# A nanobody against an Alicyclobacillus helix-turn-helix protein

The target was a helix-turn-helix domain-containing protein from Alicyclobacillus, possibly a single domain of it, and the binder was a 116-residue nanobody.

Target sequence: MKQPKLRQLTHRAQNGDQDAIVQIIQRLMPLIKKYSHHNEDDEVELMLWVTQAVRRYKPNTTWGRDELRRWQERSR

Starting nanobody: QVQLVESGGGLVQPGGRLRLSCAASGFRTIPGSMQWYRQSPGTERELVAAIEVLLGTTDYGDSVKGRFTISRDNAKTTVYLEMNSLKPEDTATYYCSAEYRSRLYWGRGTQVTVSS

Computed backbone of the complex, before any changes:
């Protein structure tokens, strides 16, 4: 059975497939470890970012305007 | 310190092509996402394209979808905007941005002018 693409997994996760989020993290773990330089706190930070990014991605509506406002309105 | 440096802007005729680059440095890890925005005088800054750096997912503003492509290099420190079929309404200052550790960083911008 072929491994699903990250794009397919992202769509599945957005449609309620909890195992898709786990598979995304597993697929990205080598890159996460590389860019965190094996620092455990940085690994957790990147994993949390990926999880949040999957939830926030909303193609083709007002997404761009919503993202800009979200970033401009964050107080920190 | 974190820096974003845009390049590749200029003057081009309608129907032309340009490629913008944004070099990112000063991050301990990598940005979570990177974006291109643009702004014309008298308008609000608008999202042109965005990429989630690890996931690779992209999105585009409606007015550029199908004509512009955002991509990143293998090191994920440079983001590109390939602009095709340029129109006068694409004239704007183009800004690179990056989200890193709950902060949004901006470059100084590069001017793109599309004029016959």
């Amino acid at each position: 059975m072929k491994q699903p693409k990250l794009r397919q997994l992202t769509h599945r996760a957005q449609n309620g497939d909890q195992d898709a989020i786990v598979q995304i993290i597993q697929r990205l773990m080598p890159l996460i470890k590389k860019y965190s330089h094996h620092n455990e706190d940085d690994e957790v930070e990147l994993m949390l970012w990926v999880t949040q990014a999957v939830r926030r991605y909303k193609p083709n509506t007002t997404w761009g305007r919503d993202e800009l406002r979200r970033w401009q309105e964050r107080s920190r | 310190q974190v820096q974003l440096v845009e390049s590749g802007g200029g003057l081009v005729q309608p129907g032309g092509r340009l490629r913008l680059s944004c070099a990112a440095s000063g991050f301990r890890t990598i940005p979570g996402s990177m974006q291109w925005y643009r702004q014309s005088p008298g308008t609000e800054r608008e999202l042109v394209a965005a990429i989630e750096v690890l996931l690779g997912t992209t999105d585009y503003g409606d007015s550029v979808k199908g004509r512009f492509t955002i991509s990143r290099d293998n090191a994920k420190t440079t983001v590109y905007l390939e602009m095709n079929s340029l129109k006068p309404e694409d004239t704007a200052t183009y800004y690179c941005s990056a989200e890193y550790r709950s902060r949004l960083y901006w470059g100084r911008g590069t001017q793109v002018t599309v004029s016959s």

Numbering runs sequentially along each chain and follows no antibody scheme. Every structure and outcome here is a computed prediction, not a laboratory measurement.

The starting design sat against a largely helical surface. In CDR1, R28 paired with the target's D42, while T29 and I30 lay against its Y35. CDR2 covered a hydrophobic stretch comprising the target's W49, V50, A53, V54, Y57 and W63. In CDR3, R101 met the target's acidic D42 and E45, while E99 and L104 rested on its W71. The framework also took part, with Y37 and W106 against the target's L68.

Each mutant carried swaps made in the incumbent, the best design so far, and was compared with it.

## 1. L55A and D59Y

The L55A/D59Y mutant was predicted to be strongly affinity-lowering. In CDR2, L55 had covered the target's A53 and V54, and D59 had lain against its W63. The mutant could not be placed reliably on the target. Alanine gives up hydrophobic reach and tyrosine demands extra room, so either swap could have been responsible.

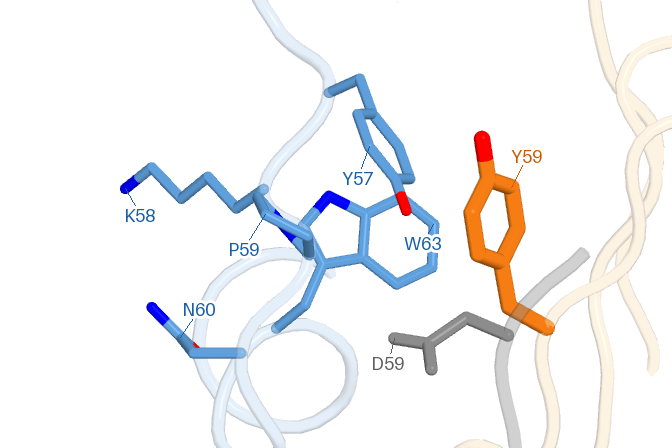
D59Y near the target's Y57, P59 and W63, with the old side chain gray, the new one orange and target residues blue. Only one of the repeated predictions is pictured each time, with dashes for its possible hydrogen bonds; the description keeps to bonds found in a majority of the models.

## 2. I30R and E52N

In terms of predicted binding, I30R with E52N made the binder far inferior to the incumbent. I30 had rested on the target's Y35, while E52 had hydrogen-bonded to its W49 and touched A53. No convincing complex emerged. Arginine puts charge into a nonpolar contact, and the shorter asparagine may not reach the tryptophan, but their effects were not separated.

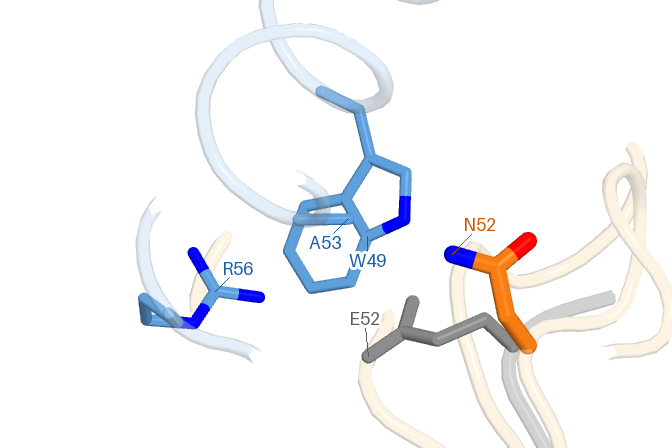
E52N, laid onto the earlier design's pose, beside the target's W49, A53 and R56.

## 3. T29V

T29V probably left the binder holding the target far less tightly, according to the model. T29 had nestled among the target's Y35, D42 and L46, and with valine the pose became uncertain. Valine has nearly the same shape but a methyl in place of the hydroxyl. That hydroxyl may have suited the nearby aspartate or supported the loop, although no hydrogen bond to the target was seen.

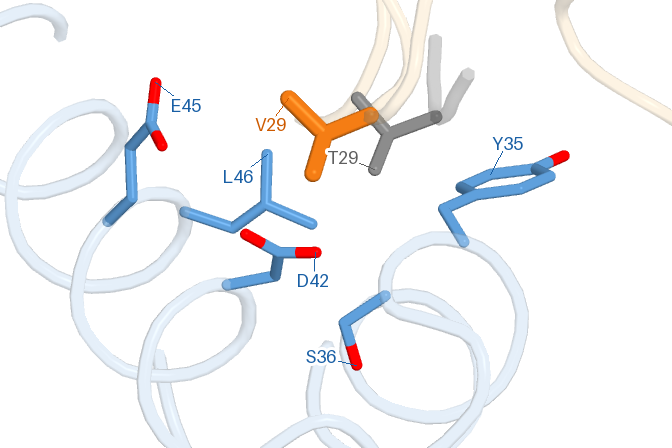
T29V among the target's Y35, S36, D42, E45 and L46.

## 4. R28G

Against the target, R28G made for a much worse binder in the prediction. R28 had lain along the target's D42 and formed a salt bridge with it, whereas the mutant found no dependable position. Glycine removes both charge and side-chain contact, and it may also have loosened CDR1.

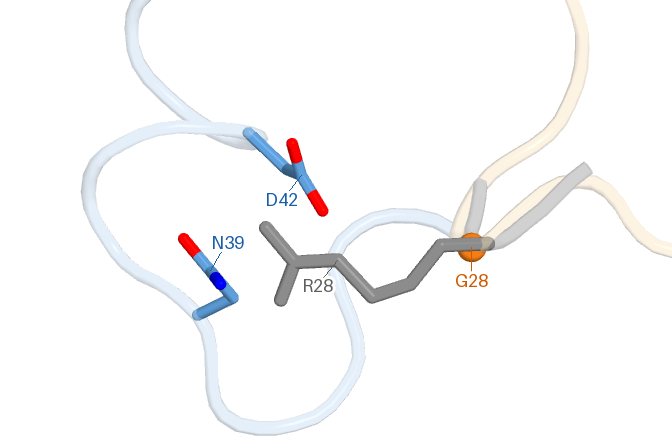
R28G near the target's N39 and D42.

## 5. G32D

When introduced into CDR1, G32D was predicted to impair binding severely. G32 had hydrogen-bonded to the target's W49 through the backbone, and the aspartate mutant had no trustworthy pose. A backbone approaching this closely may leave little room for a side chain, particularly a charged one that needs water around it.

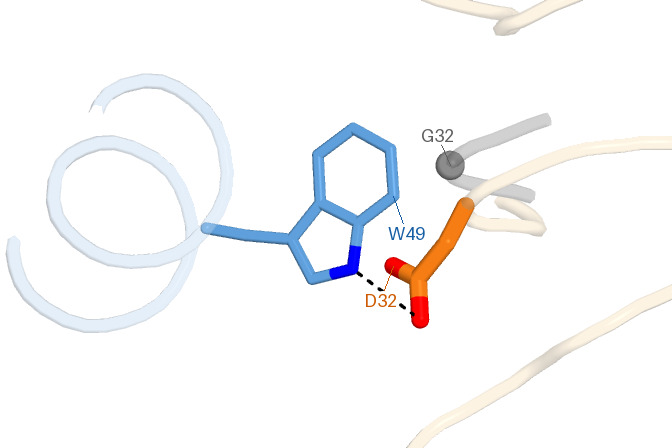
G32D beside the target's W49.

## 6. R28Y and R101Y

According to the prediction, the R28Y/R101Y mutant bound far worse than the incumbent. R28 had formed a salt bridge with the target's D42, and R101 with its D42 and E45. The model could not settle on a complex. Tyrosines retain bulk but offer this acidic patch no countercharge, a plausible cause, though R101Y was not tested alone.

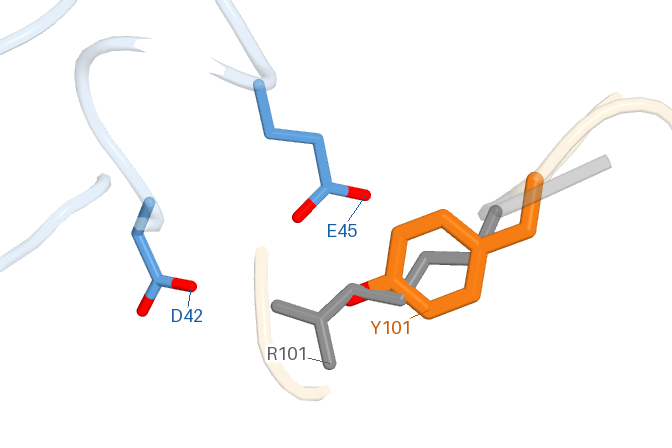
R101Y, laid onto the earlier design's pose, near the target's D42 and E45.

## 7. L54I and R103Q

The L54I/R103Q mutant was computed to be affinity-lowering. L54 had touched the target's V50, and isoleucine reached its L28 as well. R103 had made no steady contact, and glutamine only grazed the target's W71. Although the binder's S33 came to rest on the target's W49, both G32 and E52 lost their hydrogen bonds to that tryptophan. Those losses may have outweighed the added packing, but neither swap could be singled out.

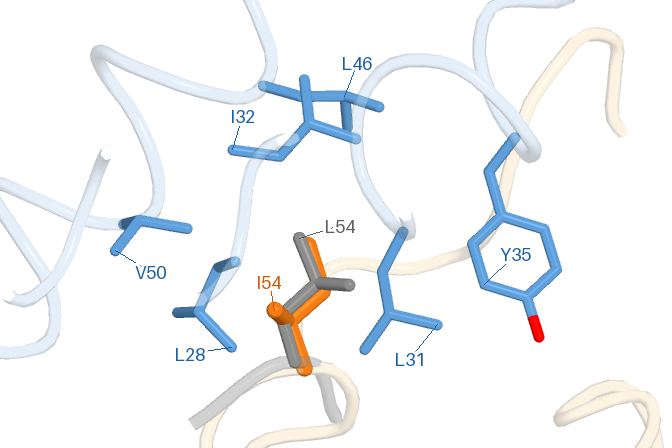
L54I among the target's L28, L31, I32, Y35, L46 and V50.

## 8. R28N and L55P

In terms of modelled binding, R28N with L55P made the binder far inferior to the incumbent. No reliable arrangement with the target was found. Asparagine could not supply the salt bridge from R28 to the target's D42, and the loss of R28 alone had already been costly. Proline may have compounded this by bending CDR2 where L55 had covered the target's A53 and V54.

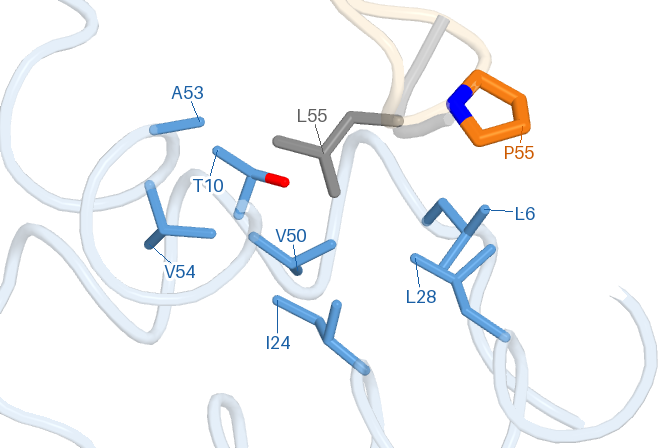
L55P, laid onto the earlier design's pose, near the target's L28, V50, A53 and V54.

## 9. T29A

T29A probably left the binder attached far less tightly, the model indicated. Where threonine had fitted against the target's Y35, D42 and L46, alanine yielded no credible complex. Since valine had preserved the bulk and also fared badly, the missing hydroxyl was the likeliest shared cause.

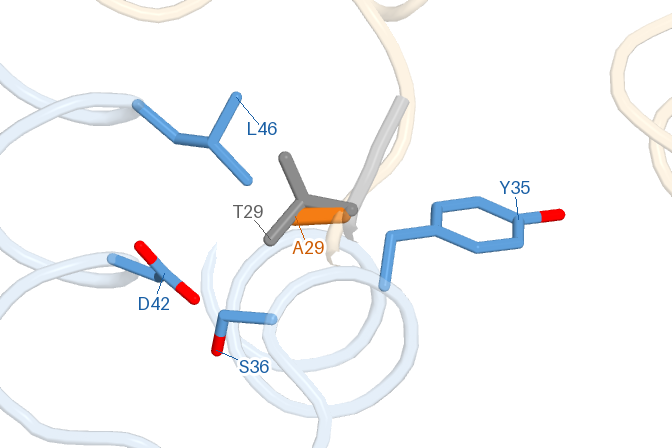
T29A among the target's Y35, S36, D42 and L46.

## 10. L54F and S102D

Against the target, L54F with S102D made for a better predicted binder. Leucine had touched only the target's V50, but phenylalanine spread across its L31, I32, Y35, L46, W49 and V50. In CDR3, S102 had brushed the target's R74, and aspartate merely brushed its W71. The binder's S33 gained contact with the target's W49 as G32 lost its backbone hydrogen bond there.

The ring filling a hydrophobic hollow was the more obvious explanation, although the swaps were not separated here. Both were carried forward in the new incumbent.

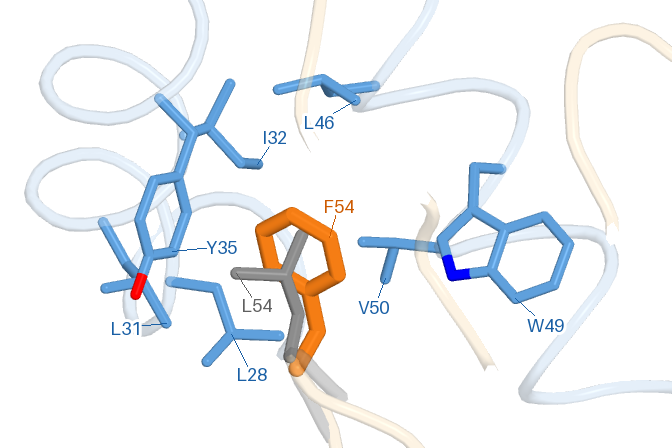
L54F among the target's L28, L31, I32, Y35, L46, W49 and V50.

## 11. G32I and E99D

When introduced together, G32I and E99D were predicted to impair binding severely. Isoleucine pressed on the target's W49, which glycine had by now scarcely touched. E99 had lain on the target's W49 and W71, close to the like charge of its E67. Aspartate gave up that packing but kept the repulsion.

The binder's S33 and F54 also lost contact with W49, and E52 lost its hydrogen bond to it, despite new contacts elsewhere. Crowding at position 32 would fit the G32D result, but either swap may have contributed.

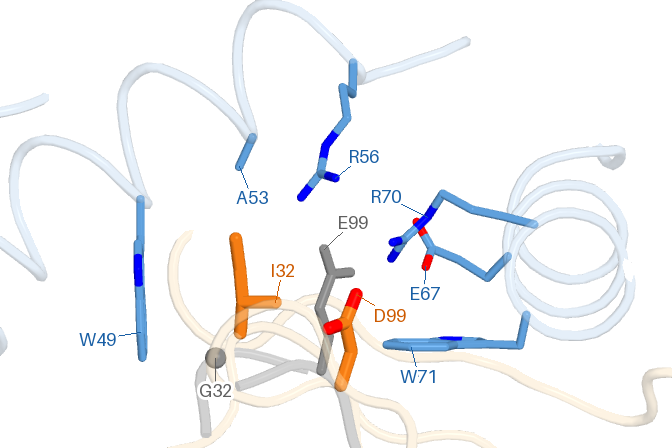
E99D and G32I near the target's W49, A53, R56, E67 and W71.

## 12. E99T

According to the prediction, the E99T mutant bound better than the incumbent. Threonine gave up the target's W71 but kept W49, and it packed against and hydrogen-bonded to the target's E67. Replacing a repelling carboxylate with a compact hydrogen-bond donor probably explained the gain.

Elsewhere, the binder's Y37, L47 and E52 gained contacts with the target's L68 backbone, R65 and Y57 respectively, while F54 left its I32. This mutant became the incumbent.

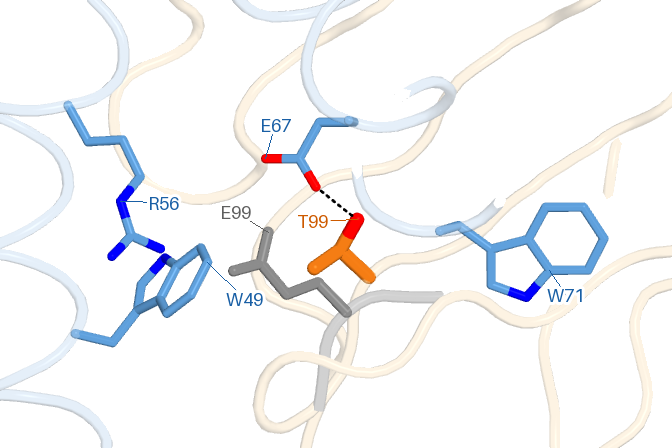
E99T near the target's W49, R56, E67 and W71.

## 13. F54V

The F54V mutant was predicted to be strongly affinity-lowering. In the incumbent, F54 had lain among the target's L28, L31, L46, W49 and V50, and without the ring the pose was no longer secure. Valine is hydrophobic but probably too short to fill the hollow. This single swap supported the view that phenylalanine had driven the earlier gain.

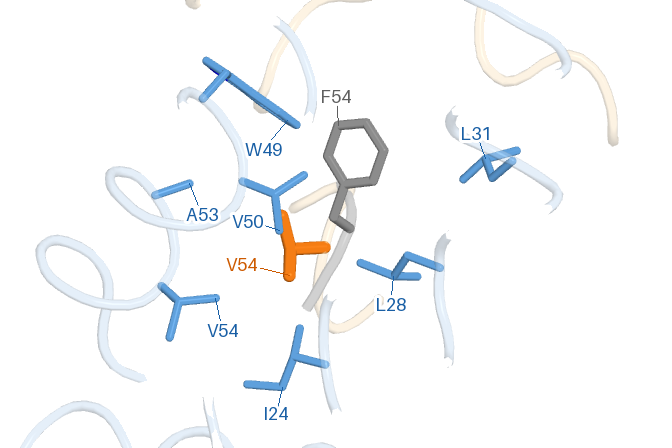
The binder's F54V swap near the target's L28, L31, W49 and V50.

## 14. L104F

In terms of predicted binding, L104F made the binder superior to the incumbent. Leucine had touched the target's W71, and phenylalanine kept that contact while extending to its L68. The broader ring probably covered this nonpolar helix face more fully.

The binder's D102 also switched its salt bridge from the target's R56 to R74, and the binder's T57 lost a hydrogen bond to the backbone of the target's Y57. L104F was carried forward.

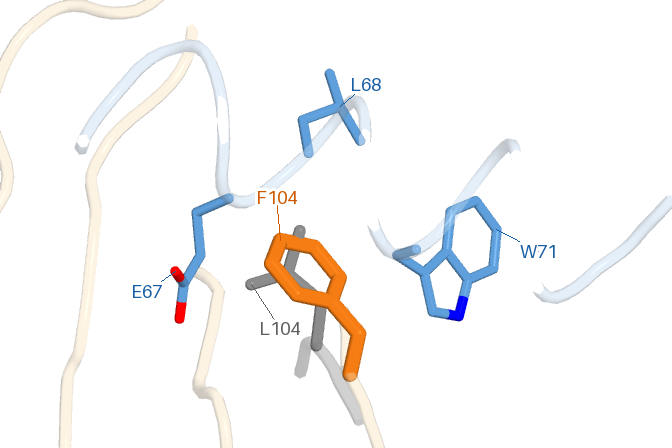
L104F beside the target's E67, L68 and W71.

## 15. S33M

S33M probably left the binder holding the target less tightly, by the model's estimate. S33 had by this stage formed a hydrogen bond to the target's E67. Methionine packed against the target's W49, W63 and E67 but could not replace that bond. The binder's T57 also left the target's P59, and D102 lost its salt bridge to R74. The added bulk apparently did not make up for losing a hydroxyl beside a carboxylate.

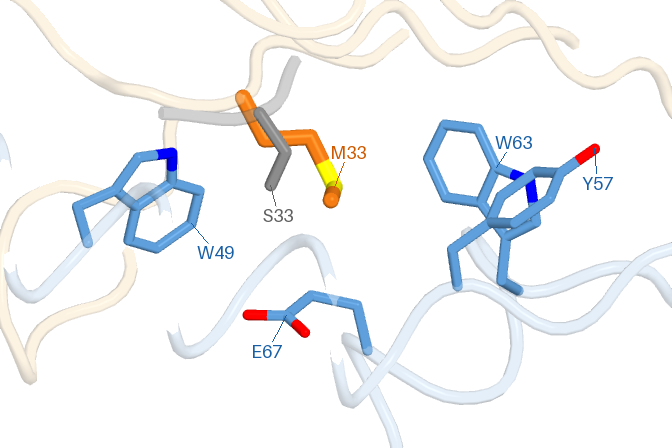
S33M among the target's W49, Y57, W63 and E67.

## 16. T99R

Against the target, T99R made for a worse binder in the prediction. Threonine had touched the target's W49 and hydrogen-bonded to its E67. Arginine formed a salt bridge with E67, but it lost W49 and approached the target's positive R56 and R74, while the binder's D102 lost its pairing with R74. With both charges so close, the site seemed to suit a small neutral residue better than an acid or a base.

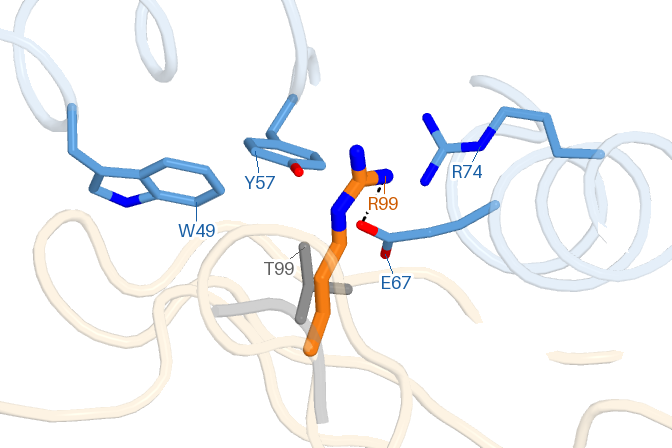
T99R near the target's W49, Y57, E67 and R74.

## What the target asks of a binder

The best design came from mutant 14 and combined L54F, E99T, S102D and L104F. It was predicted to bind far better than the starting nanobody, with a confidently modelled interface.

Final nanobody: QVQLVESGGGLVQPGGRLRLSCAASGFRTIPGSMQWYRQSPGTERELVAAIEVFLGTTDYGDSVKGRFTISRDNAKTTVYLEMNSLKPEDTATYYCSATYRDRFYWGRGTQVTVSS

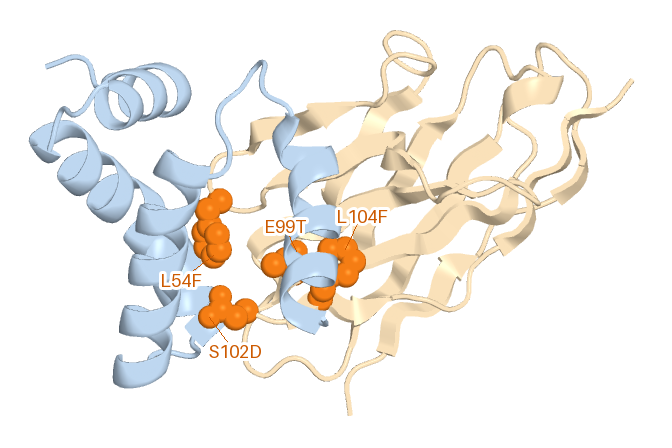
The whole final complex, with the target pale blue, the binder pale orange and side chains that differ from the start as orange spheres.

The predictions favored aromatic side chains at binder position 54, in the hollow around the target's L31, L46, W49 and V50, and at position 104, across its L68 and W71. Near the target's E67, they favored small hydroxyl-bearing residues, S33 and T99. CDR1 did best with R28 facing the target's D42, threonine at 29 and glycine at 32.

The evidence was weaker for keeping I30, E52, L55, D59 and R101, and for choosing D102, because each was changed only alongside another residue. Of these, E52 hydrogen-bonded to the target's W49, R101 paired with its D42 and E45, and D102 paired with its R74.

The predictions disfavored shrinking position 54, adding bulk at 32 or 33, removing the hydroxyl at 29 or the arginine at 28, and placing either charge at 99.